# Editing a minibinder against a DUF4783 domain-containing protein

The target is a DUF4783 domain-containing protein from a Saprospiraceae bacterium.

Target sequence: MRLPLIVVLSIFGLSAQTQGFSNFLDLMRKSDLNSMAEMMDQRMQYCFNDQIEIADKSVVIKALKAFLDRNVPKSIQPVHKGNSKGDDSSFTIATMESLNGRKYRIYLYGEAVHSKFLIKELRIDPL

Starting binder: NNEEKKKKLIKKMSIKQQIIFEAMLEIFKENGLTIEFFVDDDDDDDDDDDRIFTLLRGMKRVLRSKLQ

Here is the predicted structure of the unmutated complex.
């Protein structure tokens, strides 16, 4: 028995407001940067290496590409998540192990904006 | 279950962190907000103050969004 790949993608796309982080983490596992960009707010807060910056998502995607090129994901496992009852805002925390053996903690924050759930904050810290 | 996972996390917190965490949980409850704790395996040795700090950051950020 086999779940078709299309069904998995449809599930991830059916409700961005209620499933957004698991979809985003799945895209990160695949290094699917174009699809990840679709889930990002136009202006994001991001932090690699302790420097918090606010930038257009194109800048964040470029930084994320550089990170994922150096750290190909072996696994990404969620650790915590919290969300509002109205699905207005939520966060998730995940642990990533890369093929190079390095491990990272990933923090994501998102909000519903005009009925679309968008990632607004991304933080990656070495473990 | 989520309560058991919460208790495991609290054991890893300093007293100051526990006070902050419990206060934020009460505010979450009062505002109809939920939080779901995923169990790591009990042997997640990479957990230190940074993991707890990251959790509290997320909770604070959600509260800030709700209260604006």
């Amino acid at each position: 028995m086999r779940l078709p790949l299309i069904v998995v993608l449809s599930i991830f796309g059916l409700s961005a407001q209620t499933q957004g982080f698991s979809n985003f983490l799945d895209l990160m596992r695949k290094s699917d940067l174009n699809s990840m960009a679709e889930m990002m707010d136009q202006r994001m807060q991001y932090c690699f290496n302790d420097q918090i910056e606010i930038a257009d998502k194109s800048v964040v995607i470029k930084a994320l590409k550089a990170f994922l090129d150096r750290n190909v994901p072996k696994s990404i496992q969620p650790v915590h998540k919290g969300n509002s009852k109205g699905d207005d805002s939520s966060f998730t925390i995940a642990t990533m192990e890369s093929l190079n053996g390095r491990k990272y903690r990933i923090y994501l924050y998102g909000e519903a904006v005009h009925s679309k759930f968008l990632i607004k904050e991304l933080r990656i810290d070495p473990l | 279950n989520n309560e058991e996972k919460k208790k495991k996390l609290i054991k890893k917190m300093s007293i100051k962190q526990q006070i902050i965490f419990e206060a934020m949980l009460e505010i979450f409850k009062e505002n109809g907000l939920t939080i779901e704790f995923f169990v790591d395996d009990d042997d997640d040795d990479d957990d230190d103050d940074d993991r707890i700090f990251t959790l509290l950051r997320g909770m604070k950020r959600v509260l800030r969004s709700k209260l604006q």

All structures and binding changes here are computed predictions, not measurements.

## Asp50Asn/Arg51Gln

If Asp50Asn/Arg51Gln is built into the binder, the target should find it much the same partner. Both edits neutralize charges in the binder's third helix. The model places neither version reliably on the target, so there are no contacts to compare. The starting design remains the incumbent.

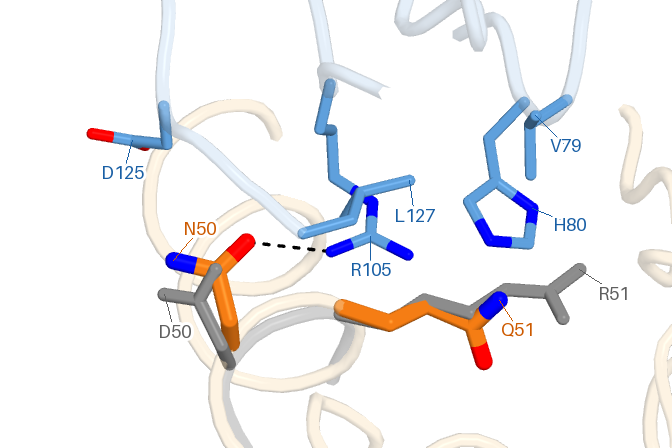
Asp50Asn/Arg51Gln near target His80 and Arg105, with old side chains gray, new ones orange and target residues blue. These views use one predicted model apiece and draw its polar contacts as dashes; a bond that most other predictions lack is treated as absent in the text.

## Glu36Leu/Asp40Asn

My read on Glu36Leu/Asp40Asn is a probable loss in predicted affinity. The edits remove acids from the binder's first strand and a nearby loop. With docking still uncertain, contacts cannot explain the decline, and both are dropped.

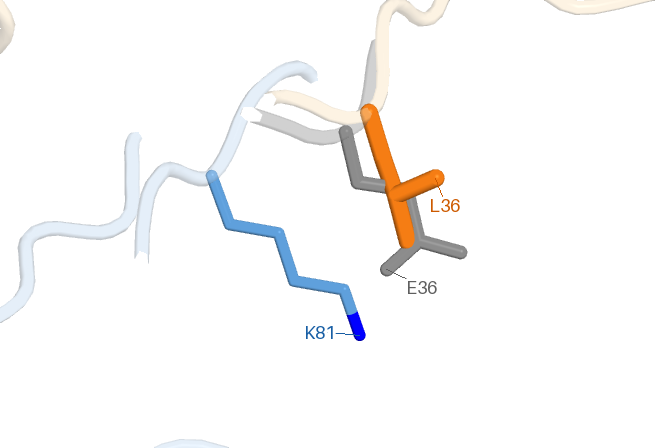
Glu36Leu beside target Lys81.

## Phe38Leu

The predicted effect of Phe38Leu on affinity is strongly beneficial. The binder now docks convincingly: Leu38, in the loop after the first strand, rests against target Pro78, Val79 and Lys81 and forms a backbone hydrogen bond with Val79. The smaller side chain probably lets the two backbones approach while keeping a hydrophobic contact. This variant becomes the incumbent.

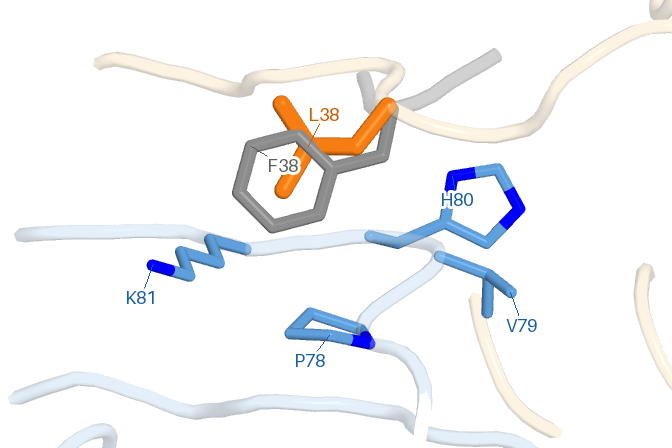
Phe38Leu with target Pro78, Val79, His80 and Lys81.

## Leu9Asp/Arg57Pro

Under Leu9Asp/Arg57Pro, predicted affinity falls sharply. In the incumbent, first-helix Leu9 grazes target His80, while third-helix Arg57 lies against target Tyr107 and Arg123. The variant has no dependable pose. Proline disrupts helices and aspartate is a poor substitute for a hydrophobic residue, so either could be responsible. Neither is kept.

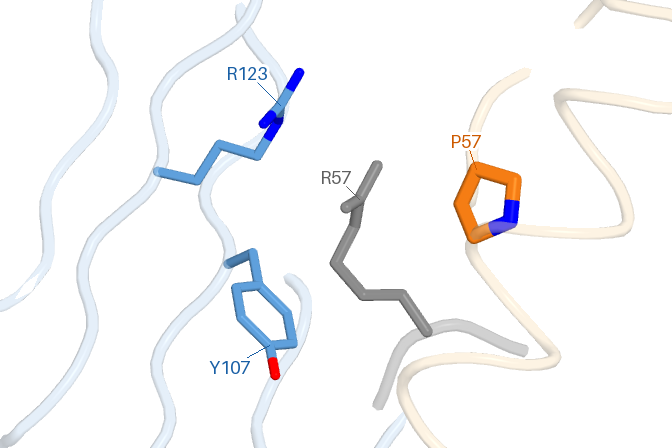
Arg57Pro overlaid on the incumbent's pose, with target Tyr107 and Arg123.

## Arg61Asn

The Arg61Asn mutant is expected to bind less avidly than the incumbent. From the third helix, Arg61 hydrogen-bonds to target Tyr109 and forms salt bridges with Glu111 and Glu121. Asparagine hydrogen-bonds to Tyr107, Tyr109 and Glu121, and binder Arg57 picks up a bridge to Glu121. These apparently cannot replace a long cation serving both acids, so Arg61 stays.

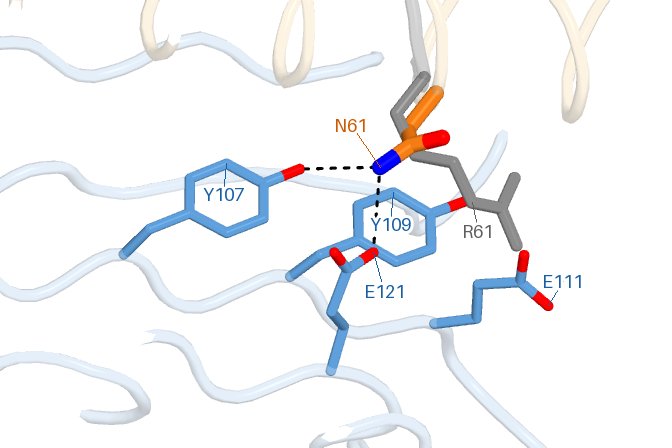
Arg61Asn among target Tyr107, Tyr109, Glu111 and Glu121.

## Asp50Trp

Should the binder carry Asp50Trp, its modelled affinity will drop steeply. Tryptophan lies against target Arg105, where aspartate made a salt bridge. Farther along the helix, binder Thr54 loses Arg105 and Ser65 loses its hydrogen bond to target Ser89. The bulky ring may shift how the whole helix sits. The edit is discarded.

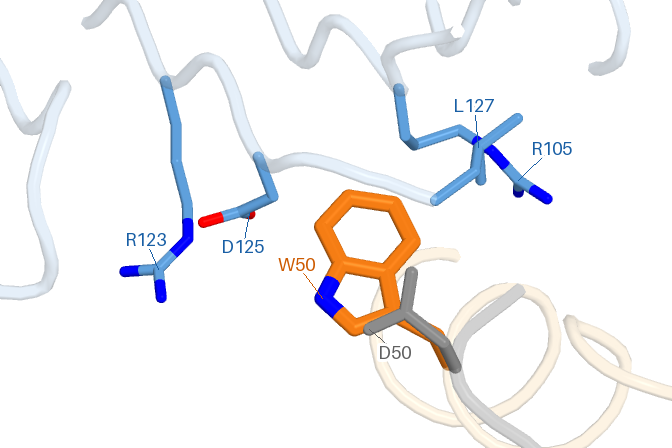
Asp50Trp with target Arg105, Arg123, Asp125 and Leu127.

## Ser65Asn

If Ser65Asn is introduced, the target is predicted to find the binder an unchanged partner. Late in the third helix, asparagine trades serine's hydrogen bond to target Ser89 for one to Glu111, while still touching Ser89. Binder Asp50 also loses its bridge to target Arg105, suggesting that this bridge is dispensable. The incumbent stands.

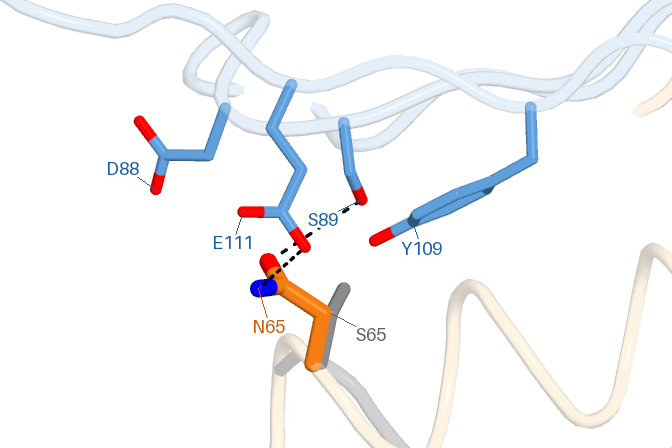
Ser65Asn near target Ser89, Tyr109 and Glu111.

## Val62Ile/Ser65Lys

For Val62Ile/Ser65Lys, my read is a probable gain in predicted affinity. Ile62 keeps valine's contacts with target Ser90, Phe91 and Tyr109, and exchanges Ser84 for Gly82 and Asn83. Lys65 gives up the Ser89 hydrogen bond for a salt bridge with target Glu111, and binder Ile35 now reaches Phe91. Fuller packing and charge pairing are both plausible causes, though their shares cannot be separated. Both edits enter the incumbent.

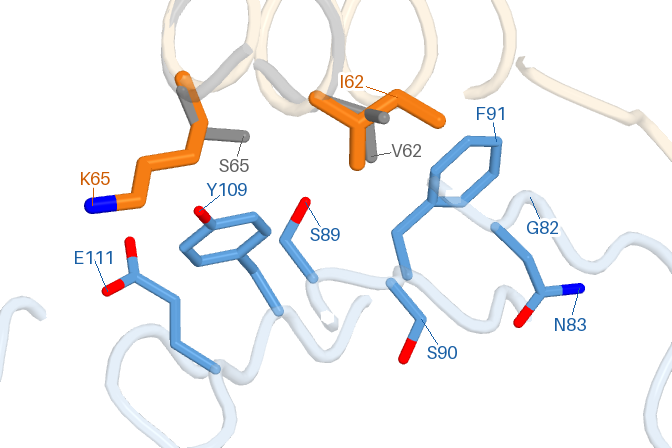
Val62Ile/Ser65Lys with target Gly82, Asn83, Phe91, Tyr109 and Glu111.

## Gly32Gln

From Gly32Gln, no real effect on affinity is expected. This loop glycine makes a backbone hydrogen bond with target Lys85, whereas glutamine only brushes Asn83 and Lys85. That bond seems to contribute little, and the incumbent keeps glycine.

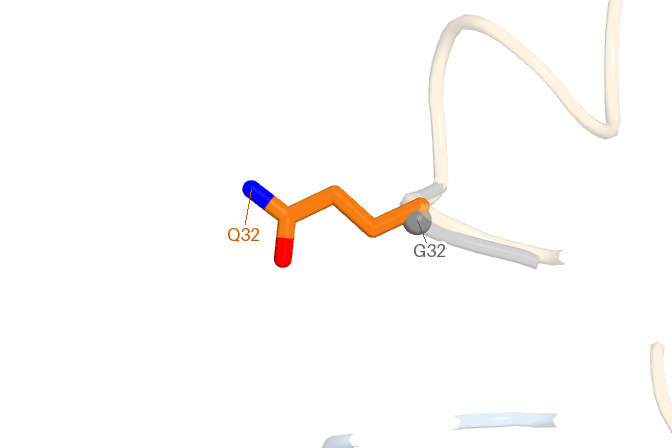
Gly32Gln, with no target residue close enough to be drawn.

## Arg61Phe/Lys66Ser

Under Arg61Phe/Lys66Ser, computed affinity goes far down. No reliable pose survives. Binder Lys66 only skimmed target Ser84, Gly86 and Asp87, whereas Arg61 paired with Glu111 and Glu121, which phenylalanine cannot do. Given the asparagine result, position 61 is the likelier cause, though it is not isolated here. Both edits are dropped.

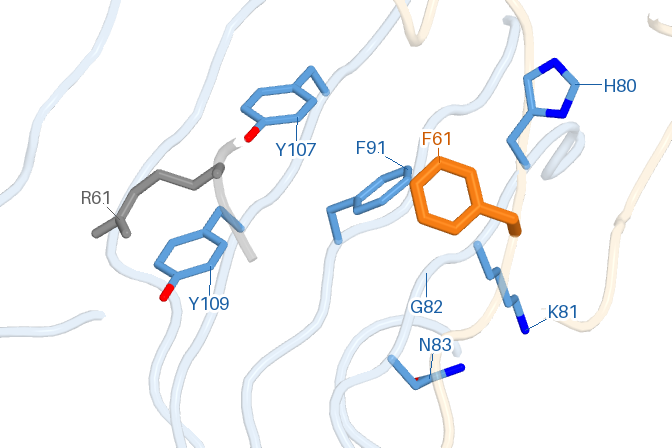
Arg61Phe overlaid on the incumbent's pose, with target Phe91, Tyr107 and Tyr109.

## Ile35Thr

The Ile35Thr mutant should bind much less avidly than the incumbent, by the model's estimate. On the first strand, isoleucine contacts target Phe91. The smaller, more polar threonine only grazes Lys81 and Gly82, and binder Phe37 loses target His80. A hydrophobic side chain may be needed to seat this strand, and Ile35 is retained.

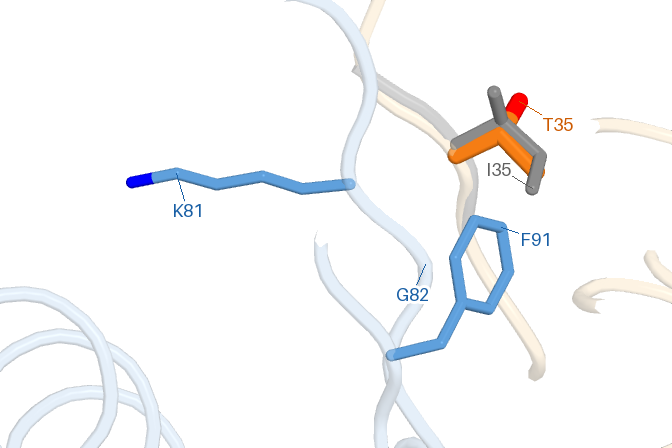
Ile35Thr with target Lys81, Gly82 and Phe91.

## Met59Phe

Should the binder carry Met59Phe, its predicted affinity will fall a long way. Third-helix methionine nestles against target Phe91, but phenylalanine scarcely reaches it, and binder Ile62 loses target Tyr109. A flexible chain probably fits where a rigid ring does not. Met59 stays.

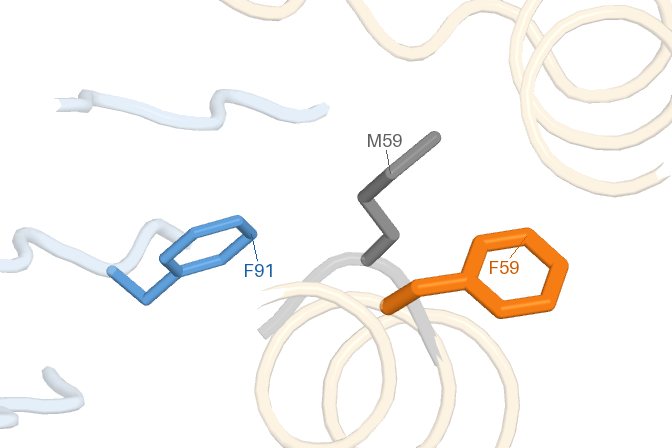
Met59Phe beside target Phe91.

## Gly32Arg/Ile35Arg

If Gly32Arg/Ile35Arg is engineered in, the target is predicted to find a far looser partner. Docking becomes uncertain, leaving no support for Gly32's bond to target Lys85 or Ile35's contact with Phe91. Position 32 tolerated glutamine while position 35 suffered with threonine, so I suspect the charge at 35, though this pair cannot prove it. Neither is carried forward.

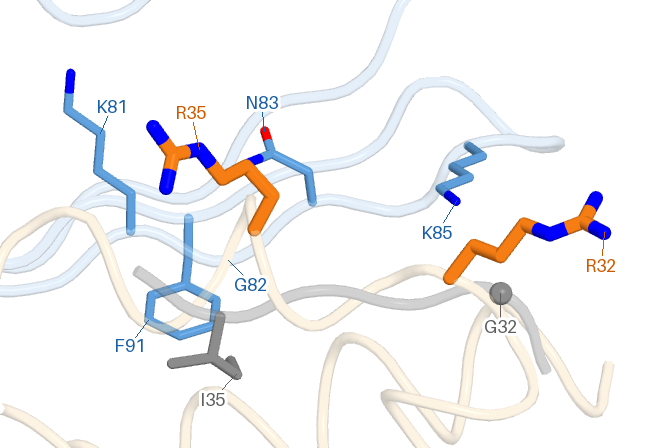
Gly32Arg/Ile35Arg overlaid on the incumbent's pose, with target Lys81, Asn83, Lys85 and Phe91.

## Glu36Trp/Lys65Tyr

My read on Glu36Trp/Lys65Tyr is a large loss in predicted affinity. Binder Glu36 lay against target Lys81 and shared a backbone hydrogen bond with it, while Lys65 paired with Glu111. With large aromatics facing both charged residues, the model cannot settle on a pose. Either edit may be responsible, and both are discarded.

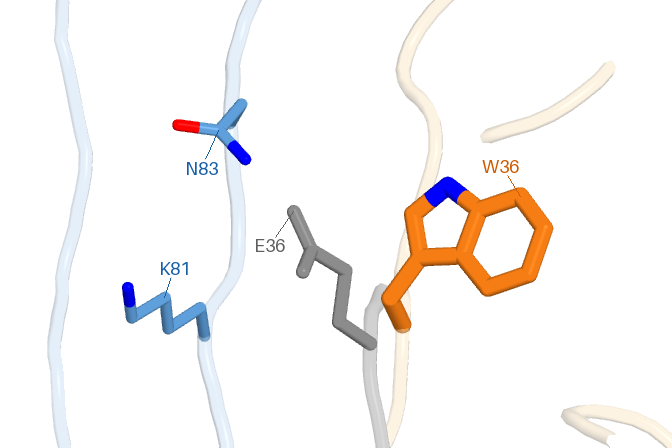
Glu36Trp overlaid on the incumbent's pose, with target Lys81 and Asn83.

## Leu38Phe/Arg57Trp

The expected effect of Leu38Phe/Arg57Trp on affinity is strongly detrimental. Tryptophan would remove the repulsion between binder Arg57 and target Arg123, but the variant no longer docks reliably. Restoring Phe38 undoes the edit that established the pose along target Pro78 to Lys81. That could suffice, so little is learned about Trp57. The incumbent stands.

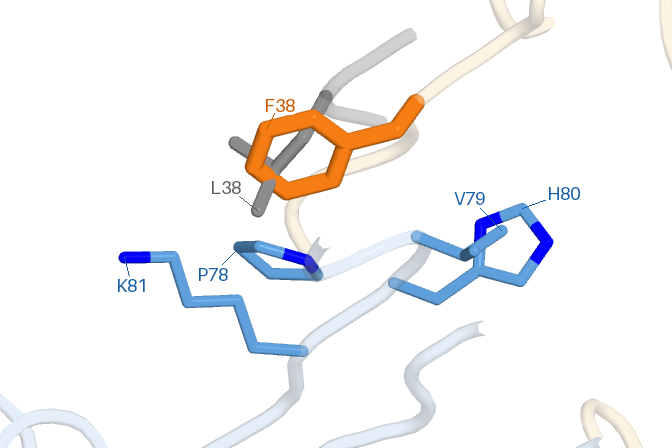
Leu38Phe with target Pro78, Val79, His80 and Lys81.

## Asp50Glu/Arg51Glu

Under Asp50Glu/Arg51Glu, predicted affinity goes up. Glu50 only grazes target Arg105, giving up aspartate's salt bridge but also its unfavorable closeness to Asp125. Arg51 lay against target His80 and Arg105, whereas Glu51 hydrogen-bonds to His80. Binder Leu9 also settles against His80, while Ile35, Glu36 and Phe37 lose packing against target Phe91, Lys81 and His80, respectively.

The new hydrogen bond and reduced crowding of like charges may explain the gain, though neither edit is tested alone. Ile35's direct contact with Phe91 appears expendable, so its importance may lie in supporting the binder's fold. This variant becomes the incumbent.

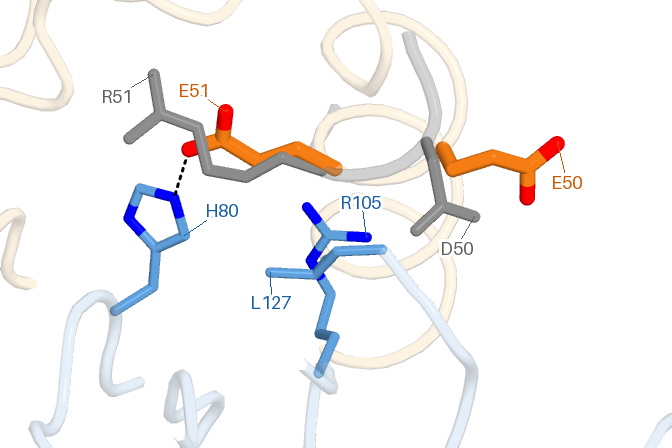
Asp50Glu/Arg51Glu with target His80, Arg105 and Leu127.

## Lys65Phe

The Lys65Phe mutant is predicted to bind far less avidly than the incumbent. Phenylalanine cannot form lysine's salt bridge with target Glu111, and no trustworthy pose remains. Earlier designs docked with serine or asparagine here, so the missing charge is probably only part of it: a bulky nonpolar ring seems ill-suited to this polar spot. Lys65 stays.

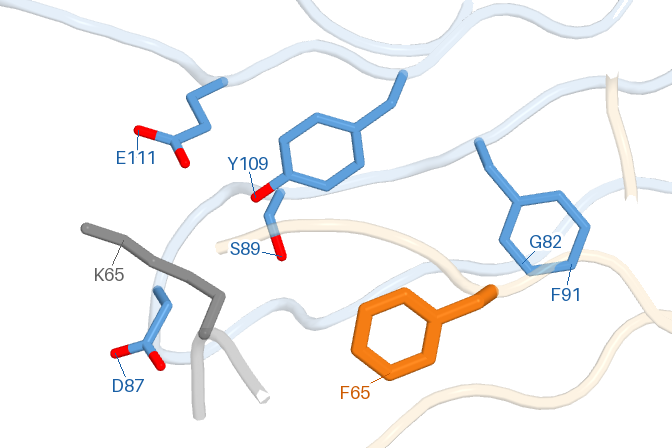
Lys65Phe overlaid on the incumbent's pose, with target Asp87, Ser89, Tyr109 and Glu111.

## Val39Gln

Should the binder carry Val39Gln, its modelled affinity will hold steady. In the loop after the first strand, glutamine keeps valine's contact with target Val79 and loses Gln77. This peripheral position seems to tolerate a polar side chain. The incumbent is unchanged.

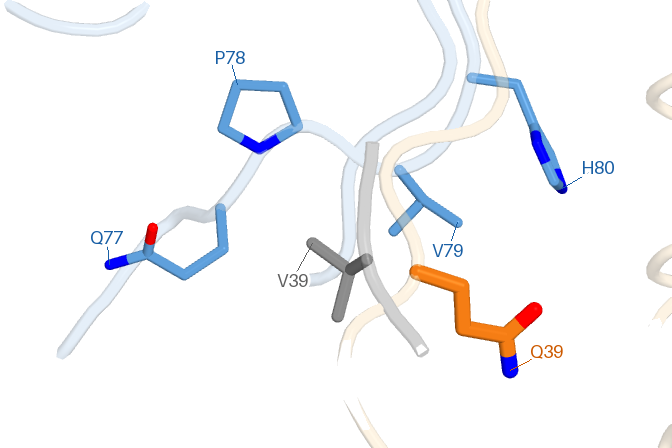
Val39Gln with target Gln77, Pro78, Val79 and His80.

## What the target wants from a binder

The best design carries Phe38Leu/Asp50Glu/Arg51Glu/Val62Ile/Ser65Lys. It docks with confidence and is predicted to bind far better than the start.

Final binder: NNEEKKKKLIKKMSIKQQIIFEAMLEIFKENGLTIEFLVDDDDDDDDDDEEIFTLLRGMKRILRKKLQ

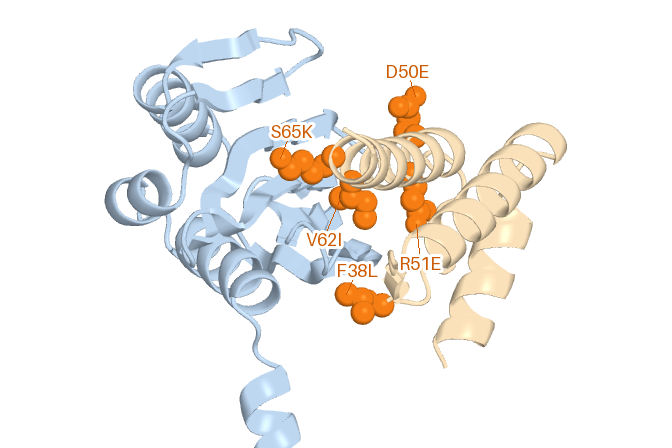
The final complex, with the target pale blue, the binder pale orange and side chains that differ from the start shown as orange spheres.

The predictions favor a binder that pairs with one target strand and lays a helix across the neighboring sheet. Binder Thr34, Glu36 and Leu38 make backbone hydrogen bonds with target Asn83, Lys81 and Val79. Leucine at 38, in place of phenylalanine, is the clearest single gain, and position 35 does best with hydrophobic isoleucine.

Along the helix, the model favors aliphatic or flexible hydrophobic side chains around target Phe91, supplied by binder Leu55, Met59 and Ile62. Long cations at binder positions 61 and 65 suit target Glu111 and Glu121. At the helix's other end, the glutamate pair at 50 and 51 is preferred near target Arg105 and His80. Binder positions 32 and 39 accept glutamine without benefit.

The predictions argue against aromatic rings at binder positions 38, 50, 59 and 65, a polar residue at 35, and removing the charge at 61. Proline within the contacting helix is also suspect, though it is tested only alongside another edit.